Redesigning a minibinder against a VapC family toxin

The target was a type II toxin-antitoxin system VapC family toxin from Actinomycetes.

Target sequence: MVSFNGPVVYDAGALLAAERGDDRMRALHRRFLLHGISPDVPSPVLTQAWRDGSRQVGLTRLLKGCAVLPTDEEVAKHAGVLLRMSRTCDAVDAIVVATAMKYAATVVTSDPKDLQQISDAAAFHLGLVEV

Starting binder sequence: MKSEDEIIDEMAKDIQEYRKKHGYRISIAEIMAELAKENPDYRELLKSKGFDPDNPSDFTVYTFLSKIRRRLERR

Predicted structure:
Amino acid sequence: MVSFNGPVVYDAGALLAAERGDDRMRALHRRFLLHGISPDVPSPVLTQAWRDGSRQVGLTRLLKGCAVLPTDEEVAKHAGVLLRMSRTCDAVDAIVVATAMKYAATVVTSDPKDLQQISDAAAFHLGLVEV
Amino acid sequence: MKSEDEIIDEMAKDIQEYRKKHGYRISIAEIMAELAKENPDYRELLKSKGFDPDNPSDFTVYTFLSKIRRRLERR
């Protein structure tokens, strides 16, 4: 069940789904905006998806409704601890999880197993929505 | 005497009310610290879990934060 009463973080899979016009992602994004929720995009996630904005109309439109969040020192250090705890190496996934933990946010993702692995190692219940 | 679970239920309700009023882009650690200023039960519980409400940090005890997250999910 998707909750529309709390903060949301998008990973790169969510951004790419929006770019290609995925119906489920488009509907979720619209519903978040209708409930007054501006989804958060960690800046390294944007790095994974952004190449040439003039050719990425779907992504550019999505981002107008989002807030791109810088990764400060505390989130960066927390993400590093998460990588150690999970014995994984994807820094951006760890930043996504650390951001979601900070705000008690749900993550919209195309690959929930990778994020779940990180959150499970931290014994944290991570809300995930697969697109 | 309130149980730990009752205090957590109340805190999750207060966190959600706080987020509805002040926005969703405030860390849970900062919200908990703010709530603890006016609620001794919250302050005592948080300190017992290793969270310092006078110097809040996002590195708080993950298991406790998970309990908060589960309650927020239901709201």

All the structures below, and every gain, loss or unchanged result, were computed rather than measured.

1. With I28V+R75Q, the modelled interface improved, and this variant became the working design. The smaller valine kept isoleucine's backbone hydrogen bond to target K102 and its fit against Y103 and A104, while binder position 75 still bonded to target N5 through its backbone. These unchanged contacts did not explain the gain.

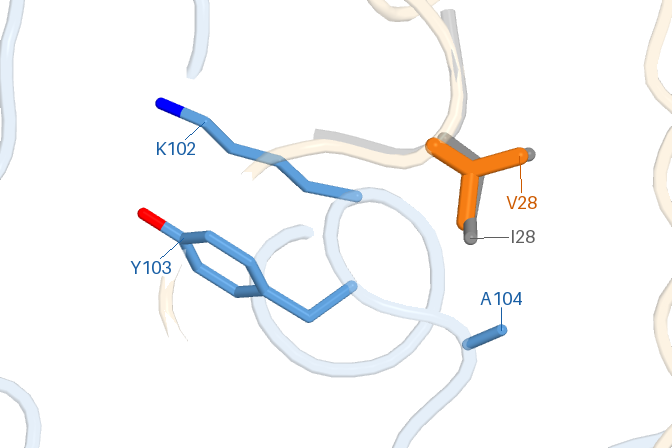
I28V beside target K102, Y103 and A104, with the old side chain gray, the new one orange and target residues blue. In every panel, a dashed line is a polar contact in that particular model; the discussion ignores those that don't recur across predictions.

2. R69Y lowered predicted affinity. In the binder's fourth helix, tyrosine gave up arginine's hydrogen bond to target T106 and contact with H125, bonding to the M101 backbone instead. Binder S57 and D58 also lost bonds to target E74, suggesting that the bulky ring shifted the fit.

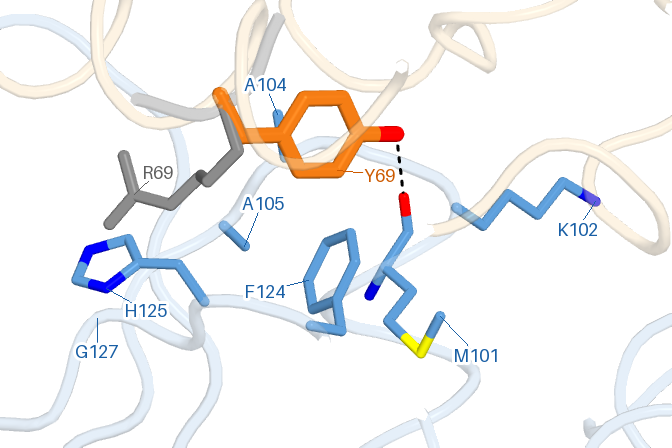
R69Y among target M101, A104, F124 and H125.

3. R19M+D58N+Y62M+R70Y made the modelled interface deteriorate sharply. The methionines dropped hydrogen bonds to target Y103 and H78, and binder N58 could not keep the salt bridge to target K102. Binder position 62 also lost its packing against target M85, M101 and A122, a plausible but unisolated cause.

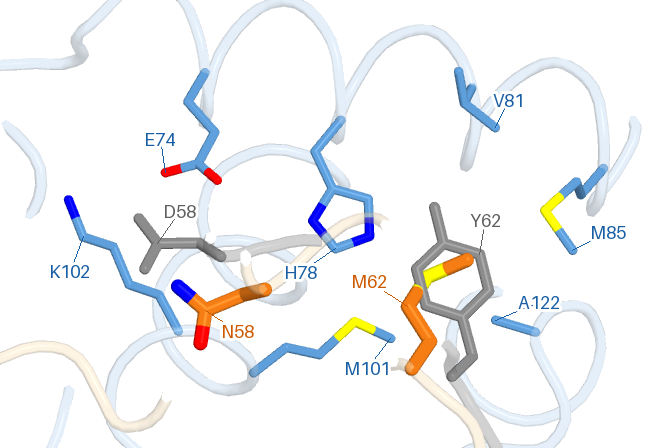
Y62M and D58N near target E74, H78, M85, M101 and K102.

4. For Y24V+L65F, predicted affinity was much lower. Binder Y24, in a loop, had lain across target N5, G6, P7 and I37 and bonded to the N5 backbone, whereas valine only grazed P7 and Y103. Binder position 65 still met target F124, so the missing tyrosine seemed the likelier cause.

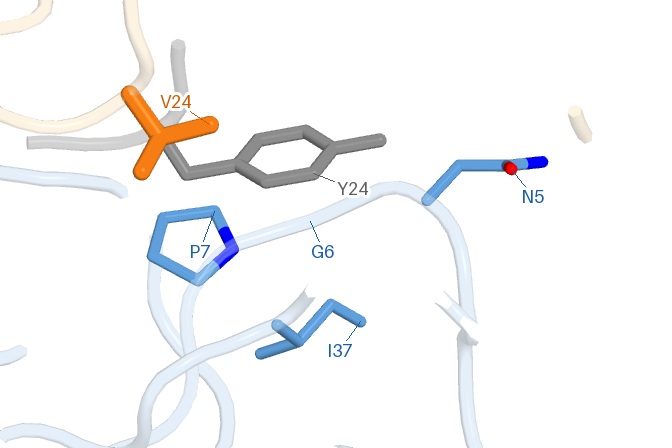
Y24V beside target N5, G6, P7 and I37.

5. D58N+R69H left predicted affinity about level and was not kept. Binder N58 had no stable partner, giving up target E74 and K102. Binder H69 stayed against target A104 and F124, and traded the hydrogen bond to T106 for one to the H125 backbone. Neither original side chain appeared essential.

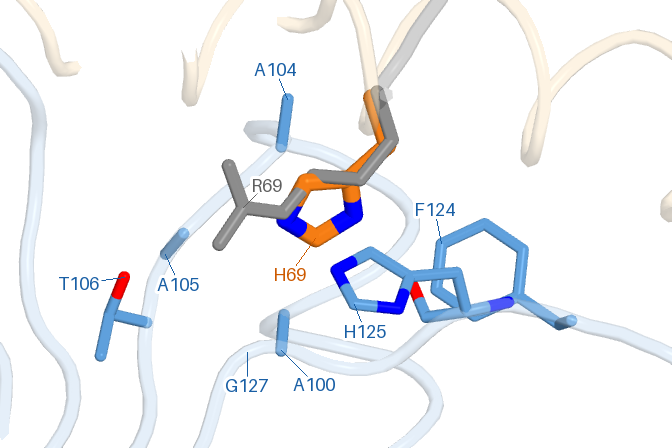
R69H near target A104, T106, F124 and H125.

6. After Y24F+R25E+I26V+Q75E, the modelled interface deteriorated severely. The binder could not be placed reliably, so its new contacts were unknown. Binder R25 had formed a salt bridge with target D40, which glutamate might instead repel, although the other changes could have contributed.

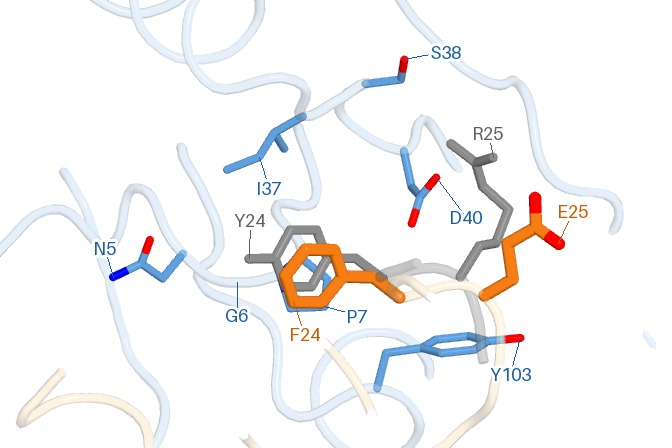
Y24F and R25E with target N5, P7, S38 and D40.

7. Y24A+Y62M gave far lower predicted affinity. Alanine retained only target P7 from the patch that binder Y24 had covered. Methionine reached target H78 and M101, but lost M85, A122 and the hydrogen bond to H78. Removing either aromatic ring could have been costly.

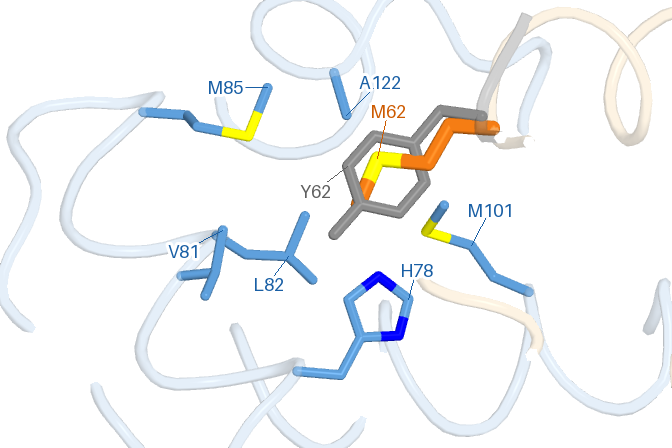
Y62M among target H78, M85, M101 and A122.

8. Q16H+F59M+R69I+R70P caused a large deterioration in the modelled interface. Hydrogen bonds to target N5, S38, H78 and T106 disappeared, and binder position 70 lost touch with target H125. Proline may have distorted the binder's fourth helix, but its effect was not tested separately.

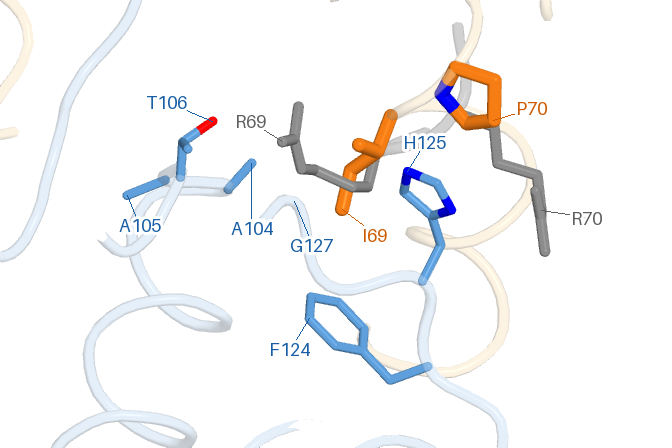
R69I and R70P near target A104, T106, F124 and H125.

9. D58S raised predicted affinity and joined the working design. The binder's loop aspartate had made a salt bridge with target K102, but also sat close to the negatively charged E74. Serine made no lasting contact here, so relief from repulsion was a plausible explanation. Asparagine had also removed the charge, though only alongside other changes that might have masked a benefit.

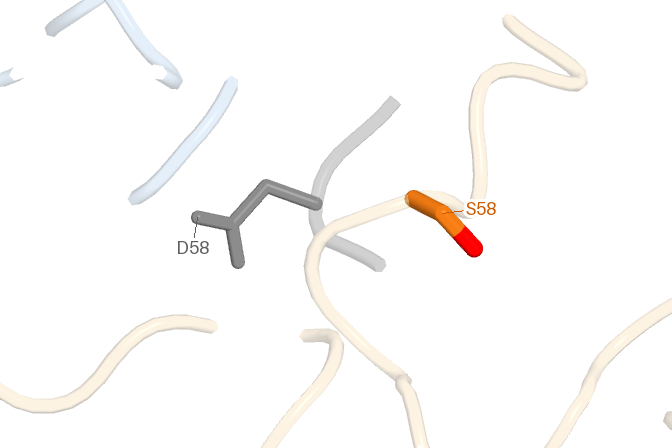
D58S, with the old binder superimposed on the new pose and no target residue near enough to draw.

10. With S27P+R69Q, predicted affinity was essentially unchanged, and the working design stayed as it was. Proline in the binder loop added target Y103 to the existing K102 contact. Glutamine remained against target A104, F124 and H125 without the T106 bond, and binder Y24 lost its bond to target N5. Gains and losses may have cancelled.

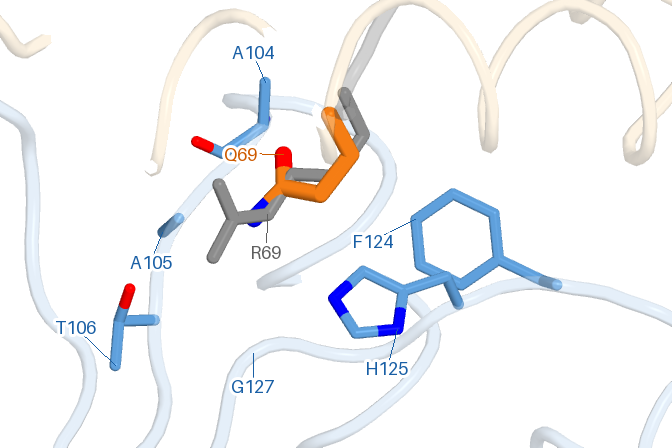
R69Q beside target A104, T106, F124 and H125.

11. Y24F+E73W sent predicted affinity much lower. Phenylalanine preserved the ring's packing but lacked the hydroxyl for bonding to target N5. Tryptophan abandoned glutamate's hydrogen bond to target H125 and settled against T106 and G127. Since variant 10 had tolerated losing that N5 bond, E73W may have mattered more.

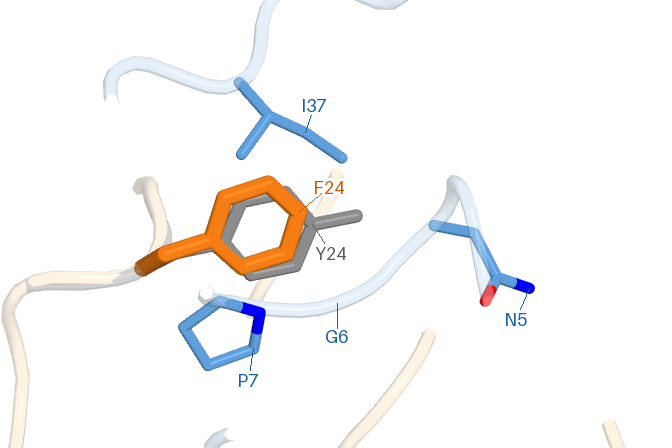
Y24F against target N5, G6, P7 and I37.

12. Under R25T+Y62H+E73H+Q75H, the modelled interface deteriorated greatly. No trustworthy arrangement of the complex emerged. The replaced residues had supplied the salt bridge to target D40, packing around M85 and M101, and the bond to H125, so several anchors may have weakened together.

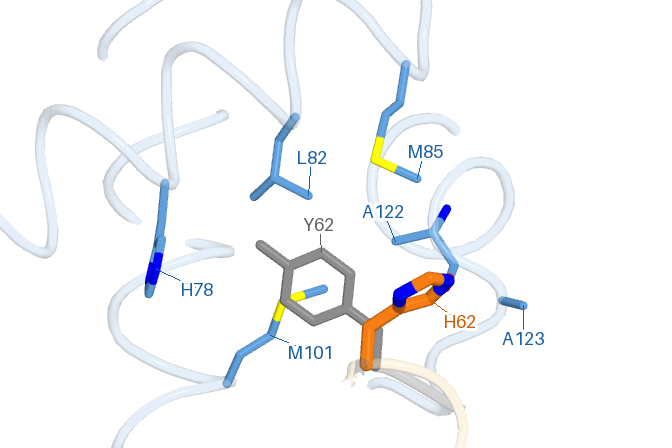
Y62H, overlaid on the earlier design's pose, near target H78, M85, M101 and A122.

13. R19L+Y24I+R25V+S27W left predicted affinity far lower. The binder's position was too uncertain to read new contacts. Hydrophobic replacements probably could not sustain the earlier polar links to target Y103, N5, S38 and D40, but no single change could be blamed.

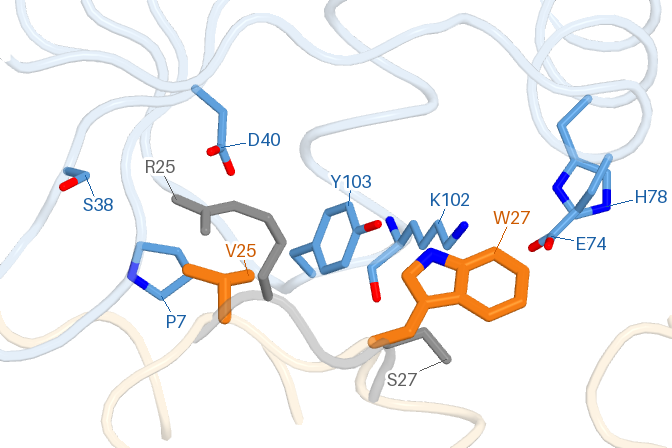
S27W and R25V, overlaid on the earlier design's pose, near target S38, D40, K102 and Y103.

14. Q16V+S27P+R69Q+R71A improved the modelled interface, and all four changes were carried forward. In the binder's first helix, valine replaced a hydrogen bond to target N5 with packing. Proline again reached target Y103, and glutamine lay against F124 and H125. Because S27P+R69Q had been neutral, Q16V or R71A probably tipped the balance, although binder position 71 had no persistent target contact before or after.

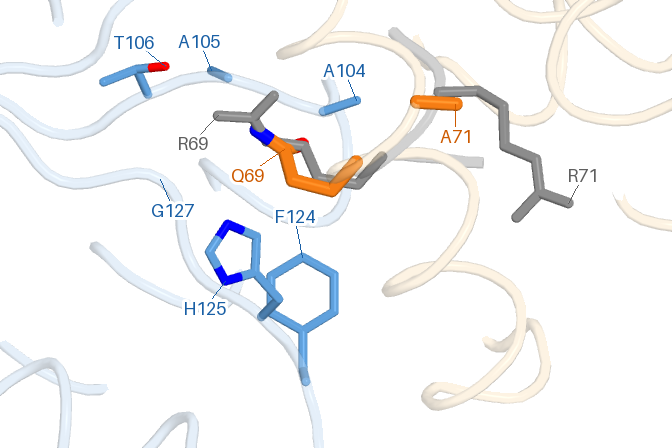
R69Q and R71A with target A104, T106, F124 and H125.

15. F59Q+L72K produced much lower predicted affinity. Binder F59 had rested against target H78, whereas glutamine merely brushed E74. Binder K72 gained hydrogen bonds to target N5 and A104, but binder R19 and R25 lost theirs to target A104 and S38. The new bonds apparently did not offset the lost ring and these rearrangements.

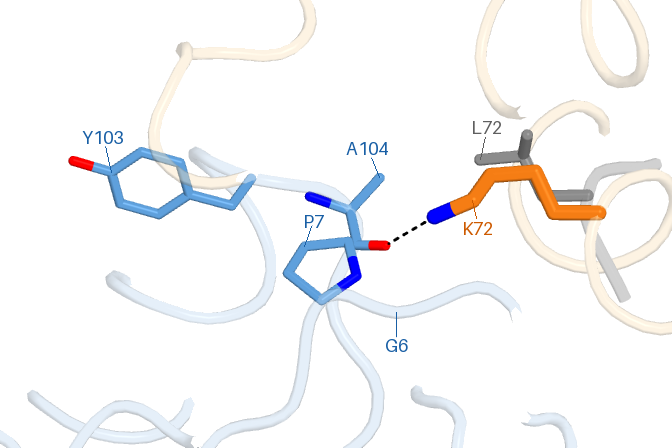
L72K near target G6, P7, Y103 and A104.

16. With V16I+Y24N+S58D+Y62L, the modelled interface deteriorated. Both tyrosine sites shrank, with asparagine reaching only target G6 and P7, and leucine only A122. Binder S58 had bonded to target E74 in the working design, and aspartate lost that bond while restoring a potentially repulsive charge.

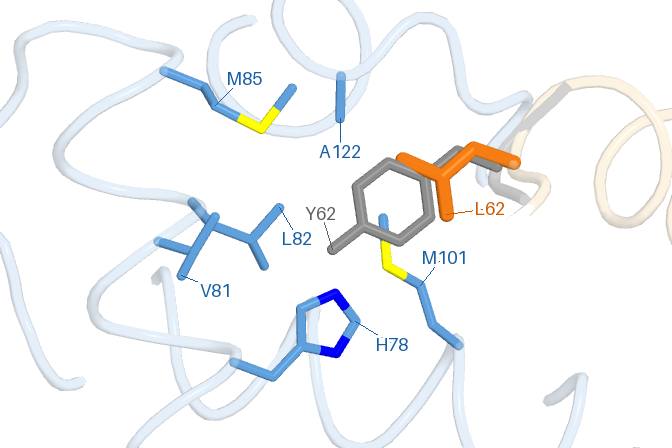
Y62L among target H78, L82, M85, M101 and A122.

17. Q69L alone made predicted affinity lower. Leucine kept contact with target H125 but exchanged F124 for A104. This site, lined with polar backbone groups, may suit glutamine better than a branched hydrophobic side chain.

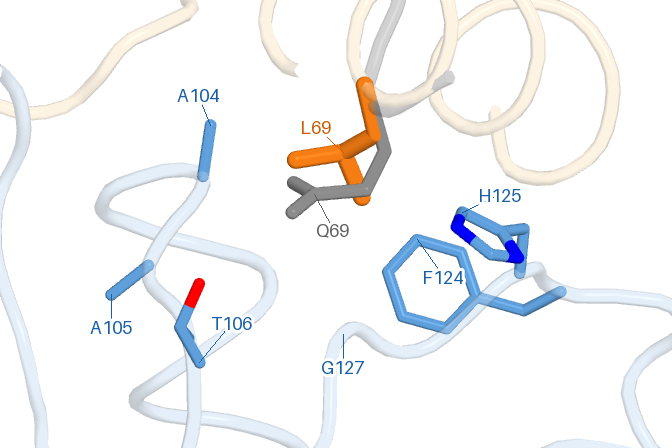
Q69L beside target A104, F124 and H125.

18. Y24E caused the modelled interface to deteriorate. Tyrosine had covered target N5, G6, P7, G36 and I37, while glutamate only skimmed N5 through P7. This single change supported the idea that these target loops favor a broad ring over a flexible, charged side chain.

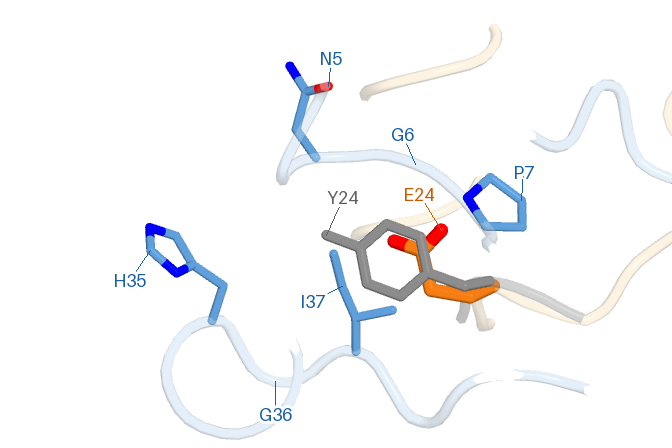
Y24E near target N5, G6, P7, G36 and I37.

The best design was variant 14, with much higher predicted affinity than the starting binder. It carried Q16V+S27P+I28V+D58S+R69Q+R71A+R75Q, and its interface was modelled with confidence.

Final binder sequence: MKSEDEIIDEMAKDIVEYRKKHGYRIPVAEIMAELAKENPDYRELLKSKGFDPDNPSSFTVYTFLSKIQRALERQ

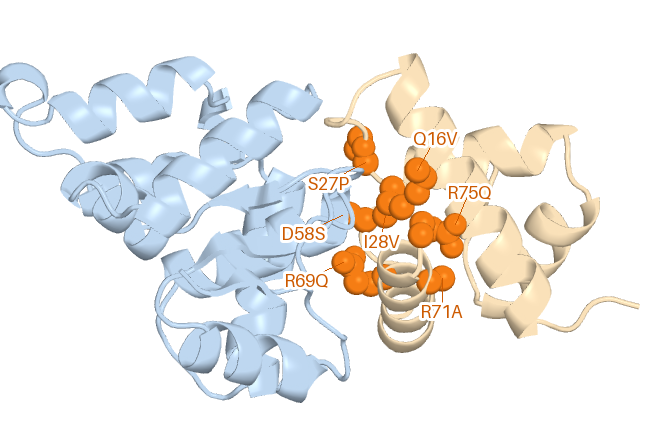
The whole final complex, with the target pale blue, the binder pale orange and side chains that differ from the start as orange spheres.

Overall, the predictions favored tyrosines at binder positions 24 and 62. The first spread over the target loops around P7 and I37. The second bonded to target H78 and covered the hydrophobic patch of L82, M85, M101 and A122. Every variant replacing either fared worse, though only position 24 was changed alone.

Around these rings, the favored design kept binder R19 for the target backbone at Y103 and A104, binder R25 for target D40, binder F59 for target H78 and binder E73 for target H125, all on evidence from combined changes. Compact hydrophobic residues fitted at binder positions 16, 27 and 28, with V28 bonding backbone to backbone with target K102. Binder position 58 did best with a small, neutral serine, and position 69 accepted polar arginine, glutamine or histidine.

The predictions argued against a negative charge beside target E74, tyrosine or leucine at binder position 69, and removing the aromatic anchors. More tentatively, they also disfavored an acid facing target D40 and a proline inside the binder's fourth helix.